Q: A glutamine sits near the very end of the target chain, just where a helix gives way to a short tail. The protein is a BTB domain-containing protein from Agaricus bisporus, possibly one domain of it, and the binder is a nanobody.

The target sequence is: MANTHRHELYYIPAGDLHLQFGQTLFRIHSQFFLRESAYWRDRIAGLNQEGLDEHAPLLIEGVEAEDFARFLWIFYNPRIGNYNTSLGNWETILRLATHWDFPSVRELAVKHIDELQGA

The starting nanobody is: EVQLVESGGGLVQAGGFLRLSCELRGSEFDGYFMAWFRQAPGKEREFVAGMLIRPFYAEFVKGRFTISRDNAKSTVYLQMSSLKPEDTAIYFCARKESGRKRYDPSKYKYWGRGTQVTVSS

Backbone model:
């Protein structure tokens, strides 16, 4: 029995990359990852046919779907230049940006964490 | 299994120095706020120093201690100098969950067993 569900916000009809985190399916624009992450450039270049459609999504282990959604907000939030979110969310974004080598996202997260901790 | 392993405690004379180390094993270190707490006999556990990006110190430290970290080694350090008898305590390393309230021990999920620091007169 397939118990997978499309993510409410991040199953985008024009997305070219299909990902699965636990039971949650994502469909997103790979261009953000290719532009910003050496890790994802390498991983996507090594794919054989995974992630091209919803029947063969790229399976991601070790990262919760909800945390990935918090990370995607950096690229998909509805208001350009409005990066207001909680300290906890920024810490999650920092960890994923570090794990997946997103240096510009990492720099943004550091700035906001520093501001929110009252430095 | 997540472990925090402290080392570097010992007996030292007043005015001396010690360097404490804490290695995180079995979980992610980079991107987490790491802190040192201490507990003297009969007292509550209190924040000493912590950092994720920038260091934070309790007021009683007054420049005598320096926290640093090496993310490649999953290790946080506490360089202690100008030690006083009142610094005598068990020193604990802890990893904070996300969010605020760095001084609040209840916000820290993983704790080491502690290392004893004793400062003689």
């Amino acid at each position: 029995m397939a118990n997978t569900h499309r993510h409410e916000l991040y199953y985008i009809p024009a997305g070219d990359l299909h990902l699965q985190f636990g039971q949650t399916l994502f469909r997103i624009h790979s261009q953000f990852f290719l532009r910003e992450s050496a890790y994802w450039r390498d991983r996507i270049a090594g794919l054989n046919q995974e992630g091209l459609d919803e029947h063969a999504p790229l399976l991601i282990e070790g990262v919760e779907a909800e945390d990935f959604a918090r990370f995607l907000w950096i690229f998909y939030n509805p208001r350009i230049g409005n990066y207001n979110t909680s300290l906890g969310n920024w810490e999650t974004i920092l960890r994923l940006a570090t794990h997946w080598d997103f240096p510009s996202v990492r720099e943004l997260a550091v700035k906001h964490i520093d501001e929110l901790q009252g430095a | 299994e997540v472990q925090l392993v402290e080392s570097g405690g010992g007996l030292v004379q007043a005015g001396g120095f010690l360097r404490l180390s804490c290695e995180l094993r079995g979980s992610e270190f980079d991107g987490y706020f790491m802190a040192w707490f201490r507990q003297a006999p009969g007292k509550e556990r209190e924040f000493v120093a912590g950092m994720l990006i920038r260091p934070f110190y309790a007021e009683f430290v007054k420049g005598r201690f320096t926290i640093s970290r090496d993310n490649a080694k999953s290790t946080v350090y506490l360089q202690m100098s100008s030690l006083k008898p009142e610094d005598t305590a068990i020193y604990f390393c802890a990893r904070k969950e996300s969010g605020r309230k760095r001084y609040d021990p209840s916000k820290y999920k993983y704790w080491g067993r502690g290392t004893q620091v004793t400062v003689s007169s």

How do they meet?

A: Every structure and binding effect here is computed, not measured, and numbering runs sequentially along each chain rather than by an antibody scheme. That glutamine is the target's Gln117, and the binder's Phe56 rests against it. Nearby, the binder's CDR2 loop covers the target's Leu94, Val110 and Ile113, while CDR1 reaches Arg95 and Thr98, and CDR3 reaches Glu91 and Leu116.

Q: Does predicted binding rise after the binder's Leu52 to Tyr and Phe56 to Val?

A: No, it falls sharply, with no reliable pose. These CDR2 residues originally touch the target's Leu94 and Ile113, and Gln117, respectively. Tyrosine may be too bulky for leucine's hydrophobic spot, but the substitutions cannot be separated.

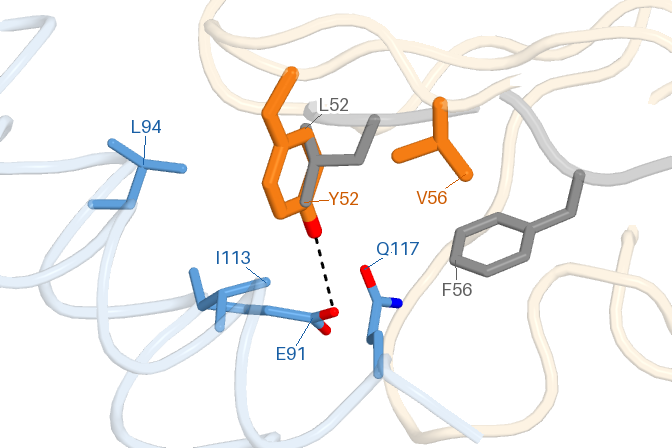
Leu52 to Tyr and Phe56 to Val near target Glu91, Leu94, Ile113 and Gln117, with old side chains gray, new ones orange and target residues blue. Dashes in these pictures mark polar contacts in a single prediction; the discussion ignores those that don't recur across predictions.

Q: After Leu52 to His and Arg100 to Pro, does modelled binding go down?

A: Yes, a long way, and the pose becomes uncertain. Histidine is a polar partner for the target's Leu94 and Ile113, and proline in CDR3 cannot reproduce arginine's hydrogen bond to the target's Leu116 backbone. Either could be responsible.

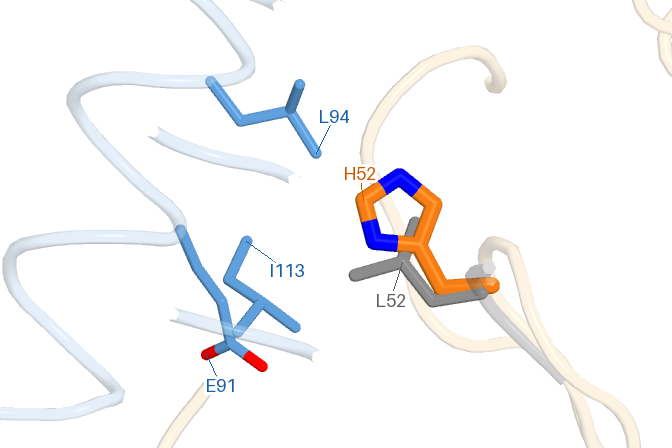
Leu52 to His, overlaid on the earlier pose, near target Glu91, Leu94 and Ile113.

Q: Would the binder be expected to bind better or worse after Phe33 to Leu and Gly99 to Ala?

A: Much worse, with no dependable placement. Phe33 in CDR1 only grazes the target's Gln117, whereas Gly99 in CDR3 hydrogen-bonds through its backbone to the target's Glu91. Even a methyl group might crowd that approach, though Phe33 may also support the loops.

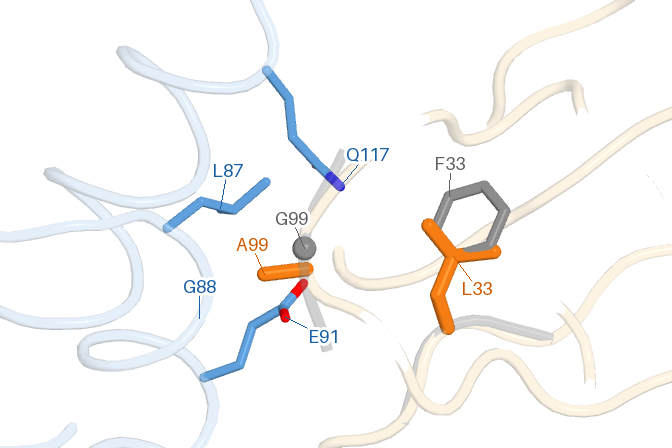
Gly99 to Ala and Phe33 to Leu, overlaid on the earlier pose, near target Leu87, Gly88, Glu91 and Gln117.

Q: Do Ile53 to Gly and Phe56 to Ser strengthen predicted binding?

A: Yes, greatly, and this variant becomes the current lead. Both side-chain contacts disappear, Ile53's with the target's Val110 and Phe56's with Gln117, and the pose shifts. Gly53 and Arg54 now make backbone hydrogen bonds to the target's Asp114, although Arg54 loses its salt bridge there. Leu52 picks up Val110, Gly99 bonds to Gln117, and Ser98 leaves the target's Gly88. Ser56 holds no steady contact. Removing bulk plausibly lets the backbone settle closer.

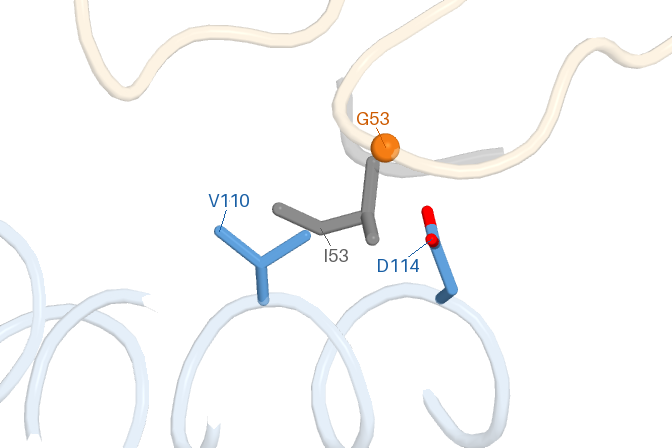
Ile53 to Gly, with the two binders superimposed, near target Val110 and Asp114.

Q: Do Asp30 to Tyr and Gly31 to His tend to improve or spoil modelled binding?

A: They spoil it badly. In CDR1, Tyr30 lies against the target's Arg106 but gives up aspartate's salt bridge to it and its contact with Thr98. His31 meets the target's Leu94 and Arg95, which glycine hardly engages, and Arg100 reaches Leu87. However, the binder's Lys101 and Arg102 lose hydrogen bonds to the target's Gln117 and Gly118, which may outweigh the added packing.

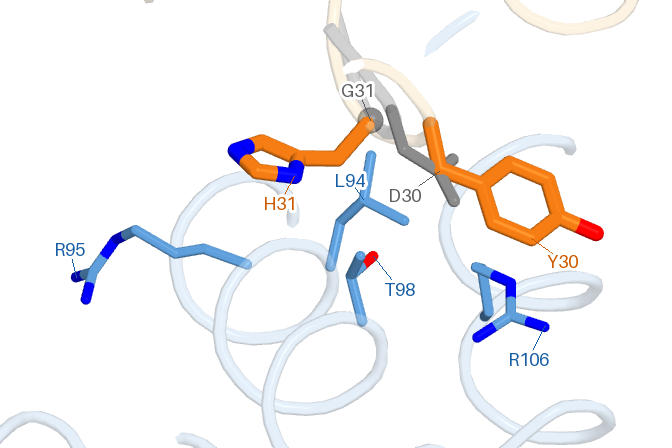
Gly31 to His and Asp30 to Tyr near target Leu94, Arg95, Thr98 and Arg106.

Q: Is the variant with Arg54 to His and Arg102 to Ser expected to keep, gain or lose binding?

A: It is likely to lose a great deal, and no clear pose emerges. In the current lead, Arg54 pairs with the target's Glu115. Arg102 in CDR3 forms a salt bridge with Asp114, hydrogen-bonds to Gln117, and bonds backbone to backbone with the tail residues Gly118 and Ala119. Neither replacement offers arginine's reach or dependable positive charge.

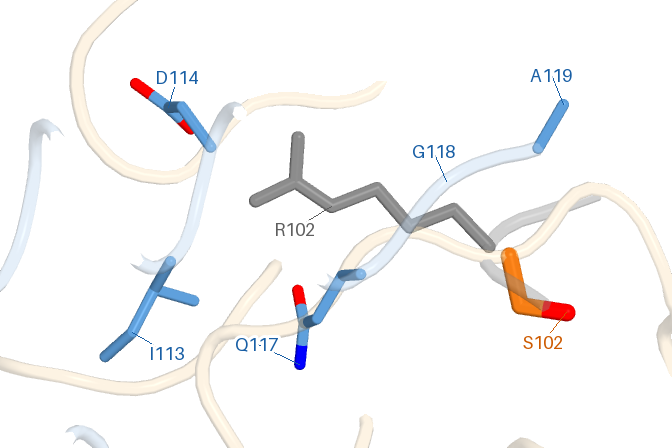
Arg102 to Ser, overlaid on the earlier pose, near target Ile113, Asp114 and Gln117 through Ala119.

Q: Does computed binding rise after Phe33 to Tyr and Gly53 to Ile?

A: No, it drops steeply, and the complex cannot be placed with confidence. Phe33 only brushes the target, so contacts say little about the added hydroxyl. Isoleucine restores branched bulk where the Gly53 backbone bonds to the target's Asp114, and may obstruct the shifted pose.

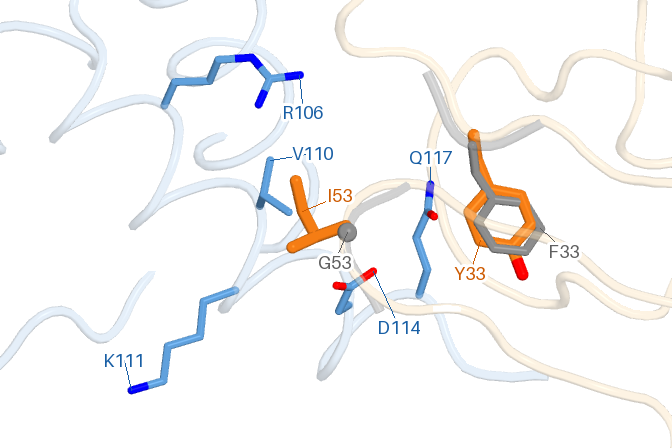
Gly53 to Ile and Phe33 to Tyr, overlaid on the earlier pose, near target Arg106, Val110, Lys111, Asp114 and Gln117.

Q: After Tyr32 to Phe and Arg100 to Lys, does predicted binding go down?

A: No, it stays about level, and the current lead is kept. Tyr32's faint contact with the target's Arg95 fades. Lys100 only skims the target's Leu87, Leu116 and Gln117, without arginine's hydrogen bond to the Leu116 backbone. Neither that bond nor the tyrosine hydroxyl seems essential.

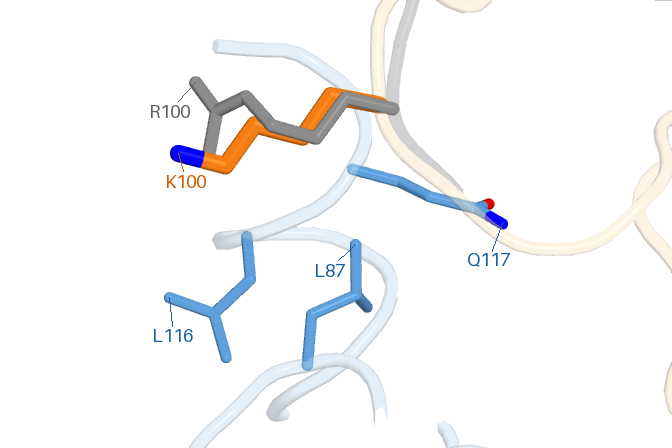
Arg100 to Lys near target Leu87, Leu116 and Gln117.

Q: Would modelled binding be better or worse after Gly53 to Ile and Lys96 to Ser?

A: Far worse, with no settled pose. Lys96 in CDR3 has only a glancing contact with the target's Gln117. Ile53 again accompanies a large drop, which suggests that the approach to the target's Asp114 needs room, though this trial does not isolate it either.

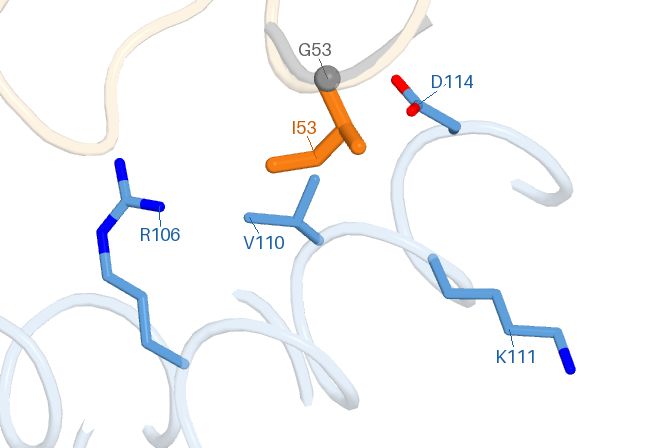
Gly53 to Ile, overlaid on the earlier pose, near target Arg106, Val110, Lys111 and Asp114.

Q: Do Arg54 to Leu and Ser98 to Asn strengthen computed binding?

A: No, it gets much weaker, and the pose is unresolved. Leucine puts a nonpolar side chain beside the target's acidic Asp114 and Glu115, where arginine supplies a matching charge. Ser98 lies only loosely against the target's Glu91 and Arg95, so asparagine's part is unclear.

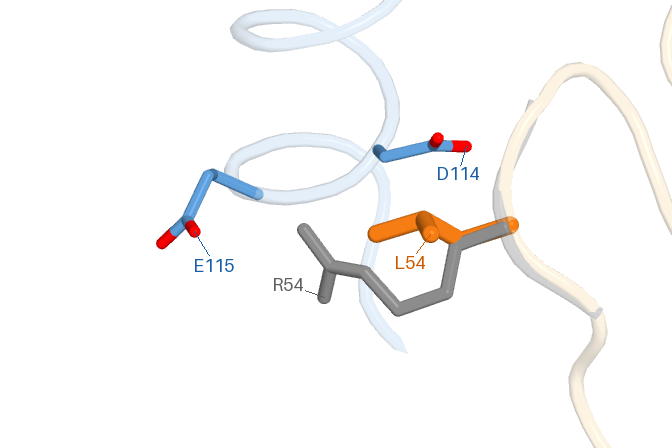
Arg54 to Leu, overlaid on the earlier pose, near target Asp114 and Glu115.

Q: Do Gly31 to Tyr and Asp104 to Thr tend to improve or spoil predicted binding?

A: They improve it, and both join the current lead. Where glycine makes only faint contact, Tyr31 spreads across the target's Leu94, Arg95, Thr98 and His99. Asp30 trades its salt bridge with the target's Arg106 for a backbone hydrogen bond. Thr104 in CDR3, like the aspartate, just grazes the target's Ala119. The ring's broad coverage is a plausible cause, but removing the negative charge may contribute, and the earlier His31 variant shows that a ring alone guarantees nothing.

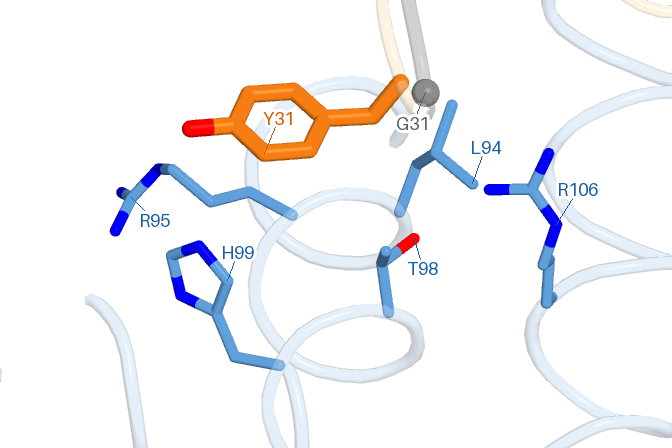
Gly31 to Tyr near target Leu94, Arg95, Thr98, His99 and Arg106.

Q: With Gly99 to Pro and Lys101 to Val, is the binder expected to keep, gain or lose binding?

A: It is likely to lose heavily, with no trustworthy pose. Gly99 uses its backbone to bond with the target's Glu91 and Gln117, and Lys101 pairs with the Gln117 backbone. Proline lacks an amide hydrogen and valine branches close to the main chain, so either could disturb this arrangement.

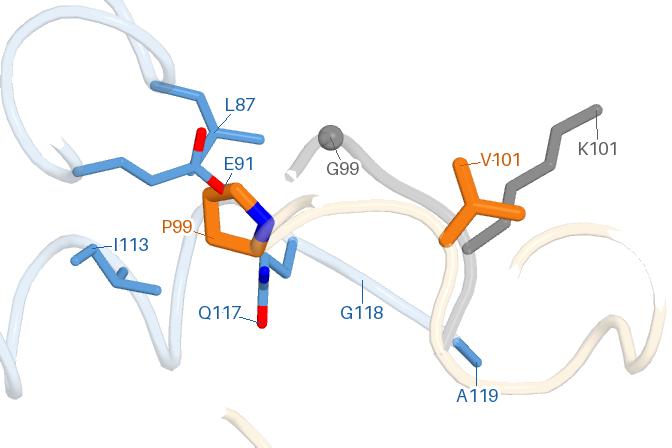
Gly99 to Pro and Lys101 to Val, overlaid on the earlier pose, near target Leu87, Glu91, Ile113 and Gln117 through Ala119.

Q: Does modelled binding rise after Tyr31 to Gly and Tyr103 to Asp?

A: No, it falls far, leaving the pose in doubt. Glycine gives up the ring covering the target's Leu94, Arg95, Thr98 and His99. Tyr103 in CDR3 rests on the target's Ala119 and pairs with its backbone. Since earlier leads dock with Gly31, suspicion also falls on aspartate, a charged substitute for an aromatic ring.

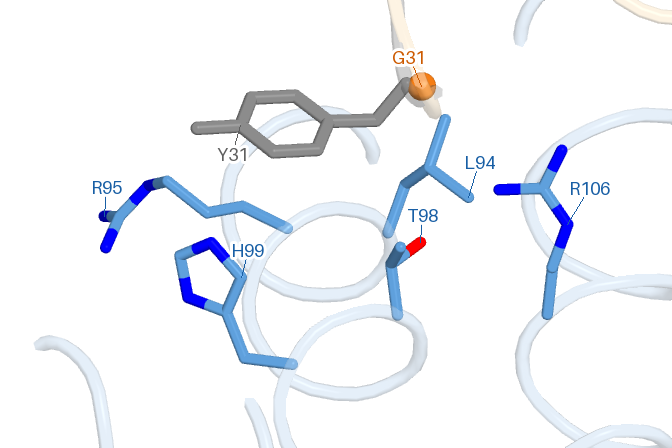
Tyr31 to Gly, overlaid on the earlier pose, near target Leu94, Arg95, Thr98, His99 and Arg106.

Q: After Asp30 to Ser and Arg102 to Thr, does computed binding go down?

A: Yes, steeply. Ser30 keeps the backbone bond to the target's Arg106 but loses contact with Thr98. Thr102 merely touches the target's Gln117, without the Asp114 salt bridge or the bonds to the tail. Gly99, Lys101 and Tyr103 also lose hydrogen bonds to Gln117 or Ala119. Gly53 regains a bond to Asp114 that the current lead lacks, apparently too little to compensate. Arg102 seems to hold its neighbors in place.

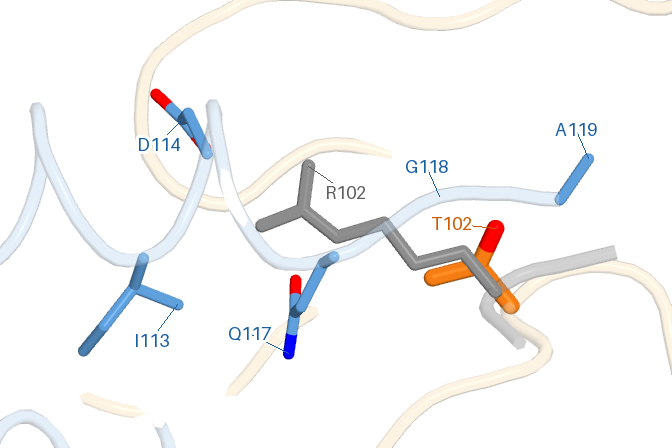
Arg102 to Thr near target Ile113, Asp114 and Gln117 through Ala119.

Q: Would predicted binding be better or worse after Arg102 to Tyr and Tyr103 to Trp?

A: Worse. Tyr102 still lies against the target's Gln117 and Gly118, and Trp103 against Gly118, but the Asp114 salt bridge and both positions' backbone bonds to the tail vanish. Gly99 also loses its bond to Gln117, while the binder's Glu28 and Gly53 gain bonds to His99 and Asp114. Aromatic packing seems only a partial replacement for the polar network.

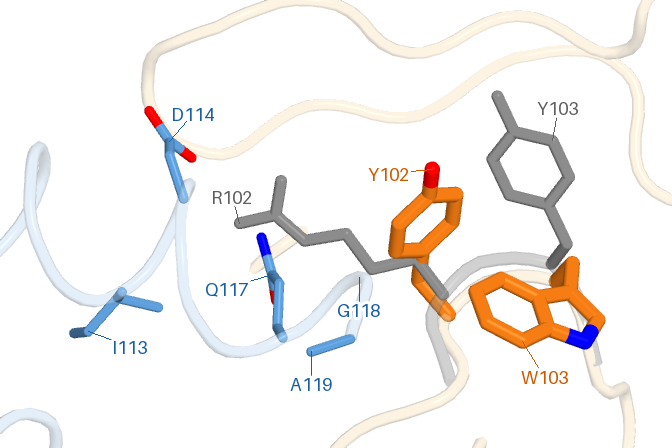
Arg102 to Tyr and Tyr103 to Trp near target Ile113, Asp114 and Gln117 through Ala119.

Q: Do Phe33 to His and Arg102 to His strengthen modelled binding?

A: No, it weakens greatly, and no convincing pose remains. His102 is shorter than arginine and mostly neutral, probably a poor partner for the target's Asp114. Phe33's slight contact with Gln117 reveals little about its own role.

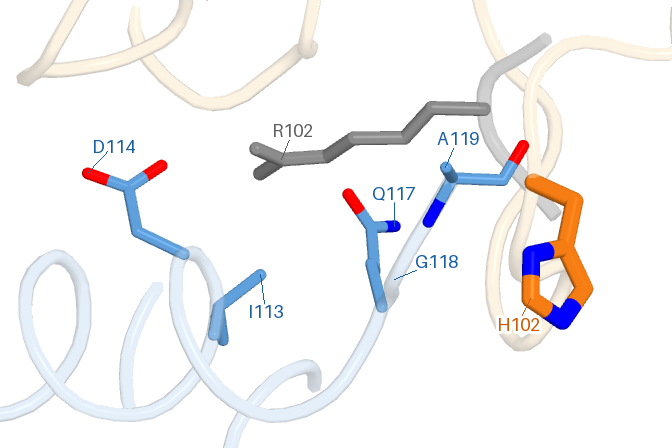
Arg102 to His, overlaid on the earlier pose, near target Ile113, Asp114 and Gln117 through Ala119.

Q: Which design comes out best?

A: The one carrying Gly31 to Tyr, Ile53 to Gly, Phe56 to Ser and Asp104 to Thr. It is predicted to bind far better than the start, with a confidently modelled interface.

Its sequence is: EVQLVESGGGLVQAGGFLRLSCELRGSEFDYYFMAWFRQAPGKEREFVAGMLGRPSYAEFVKGRFTISRDNAKSTVYLQMSSLKPEDTAIYFCARKESGRKRYTPSKYKYWGRGTQVTVSS

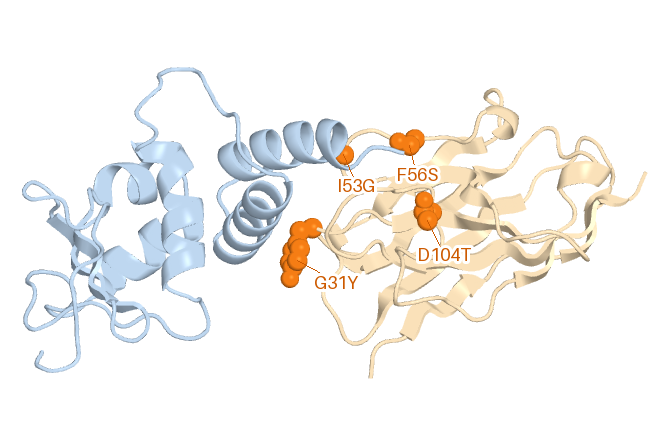
The whole final complex, with the target pale blue, the binder pale orange and side chains that differ from the start as orange spheres.

Q: What does this target want from a binder?

A: The predictions favor a CDR3 that follows the end of the target chain. Gly99 and Lys101 through Tyr103 supply backbone hydrogen bonds to the target's Glu91 and Gln117 through Ala119, with the long, positive Arg102 reaching Asp114. In CDR2, they favor Leu52 against the target's hydrophobic Leu94, Val110 and Ile113, small residues at 53 and 56, and Arg54 beside the acidic Asp114. In CDR1, they favor Tyr31 across the target's Leu94, Arg95, Thr98 and His99, with Asp30 next to Thr98 and Arg106. Binder positions 32 and 100 appear to tolerate conservative changes.

They disfavor replacing Leu52, Arg54 or Arg102, restoring bulk at 53, adding a side chain at 99, or altering Phe33 or Tyr103. Because every substitution comes paired with another, each of these single-position preferences remains an inference.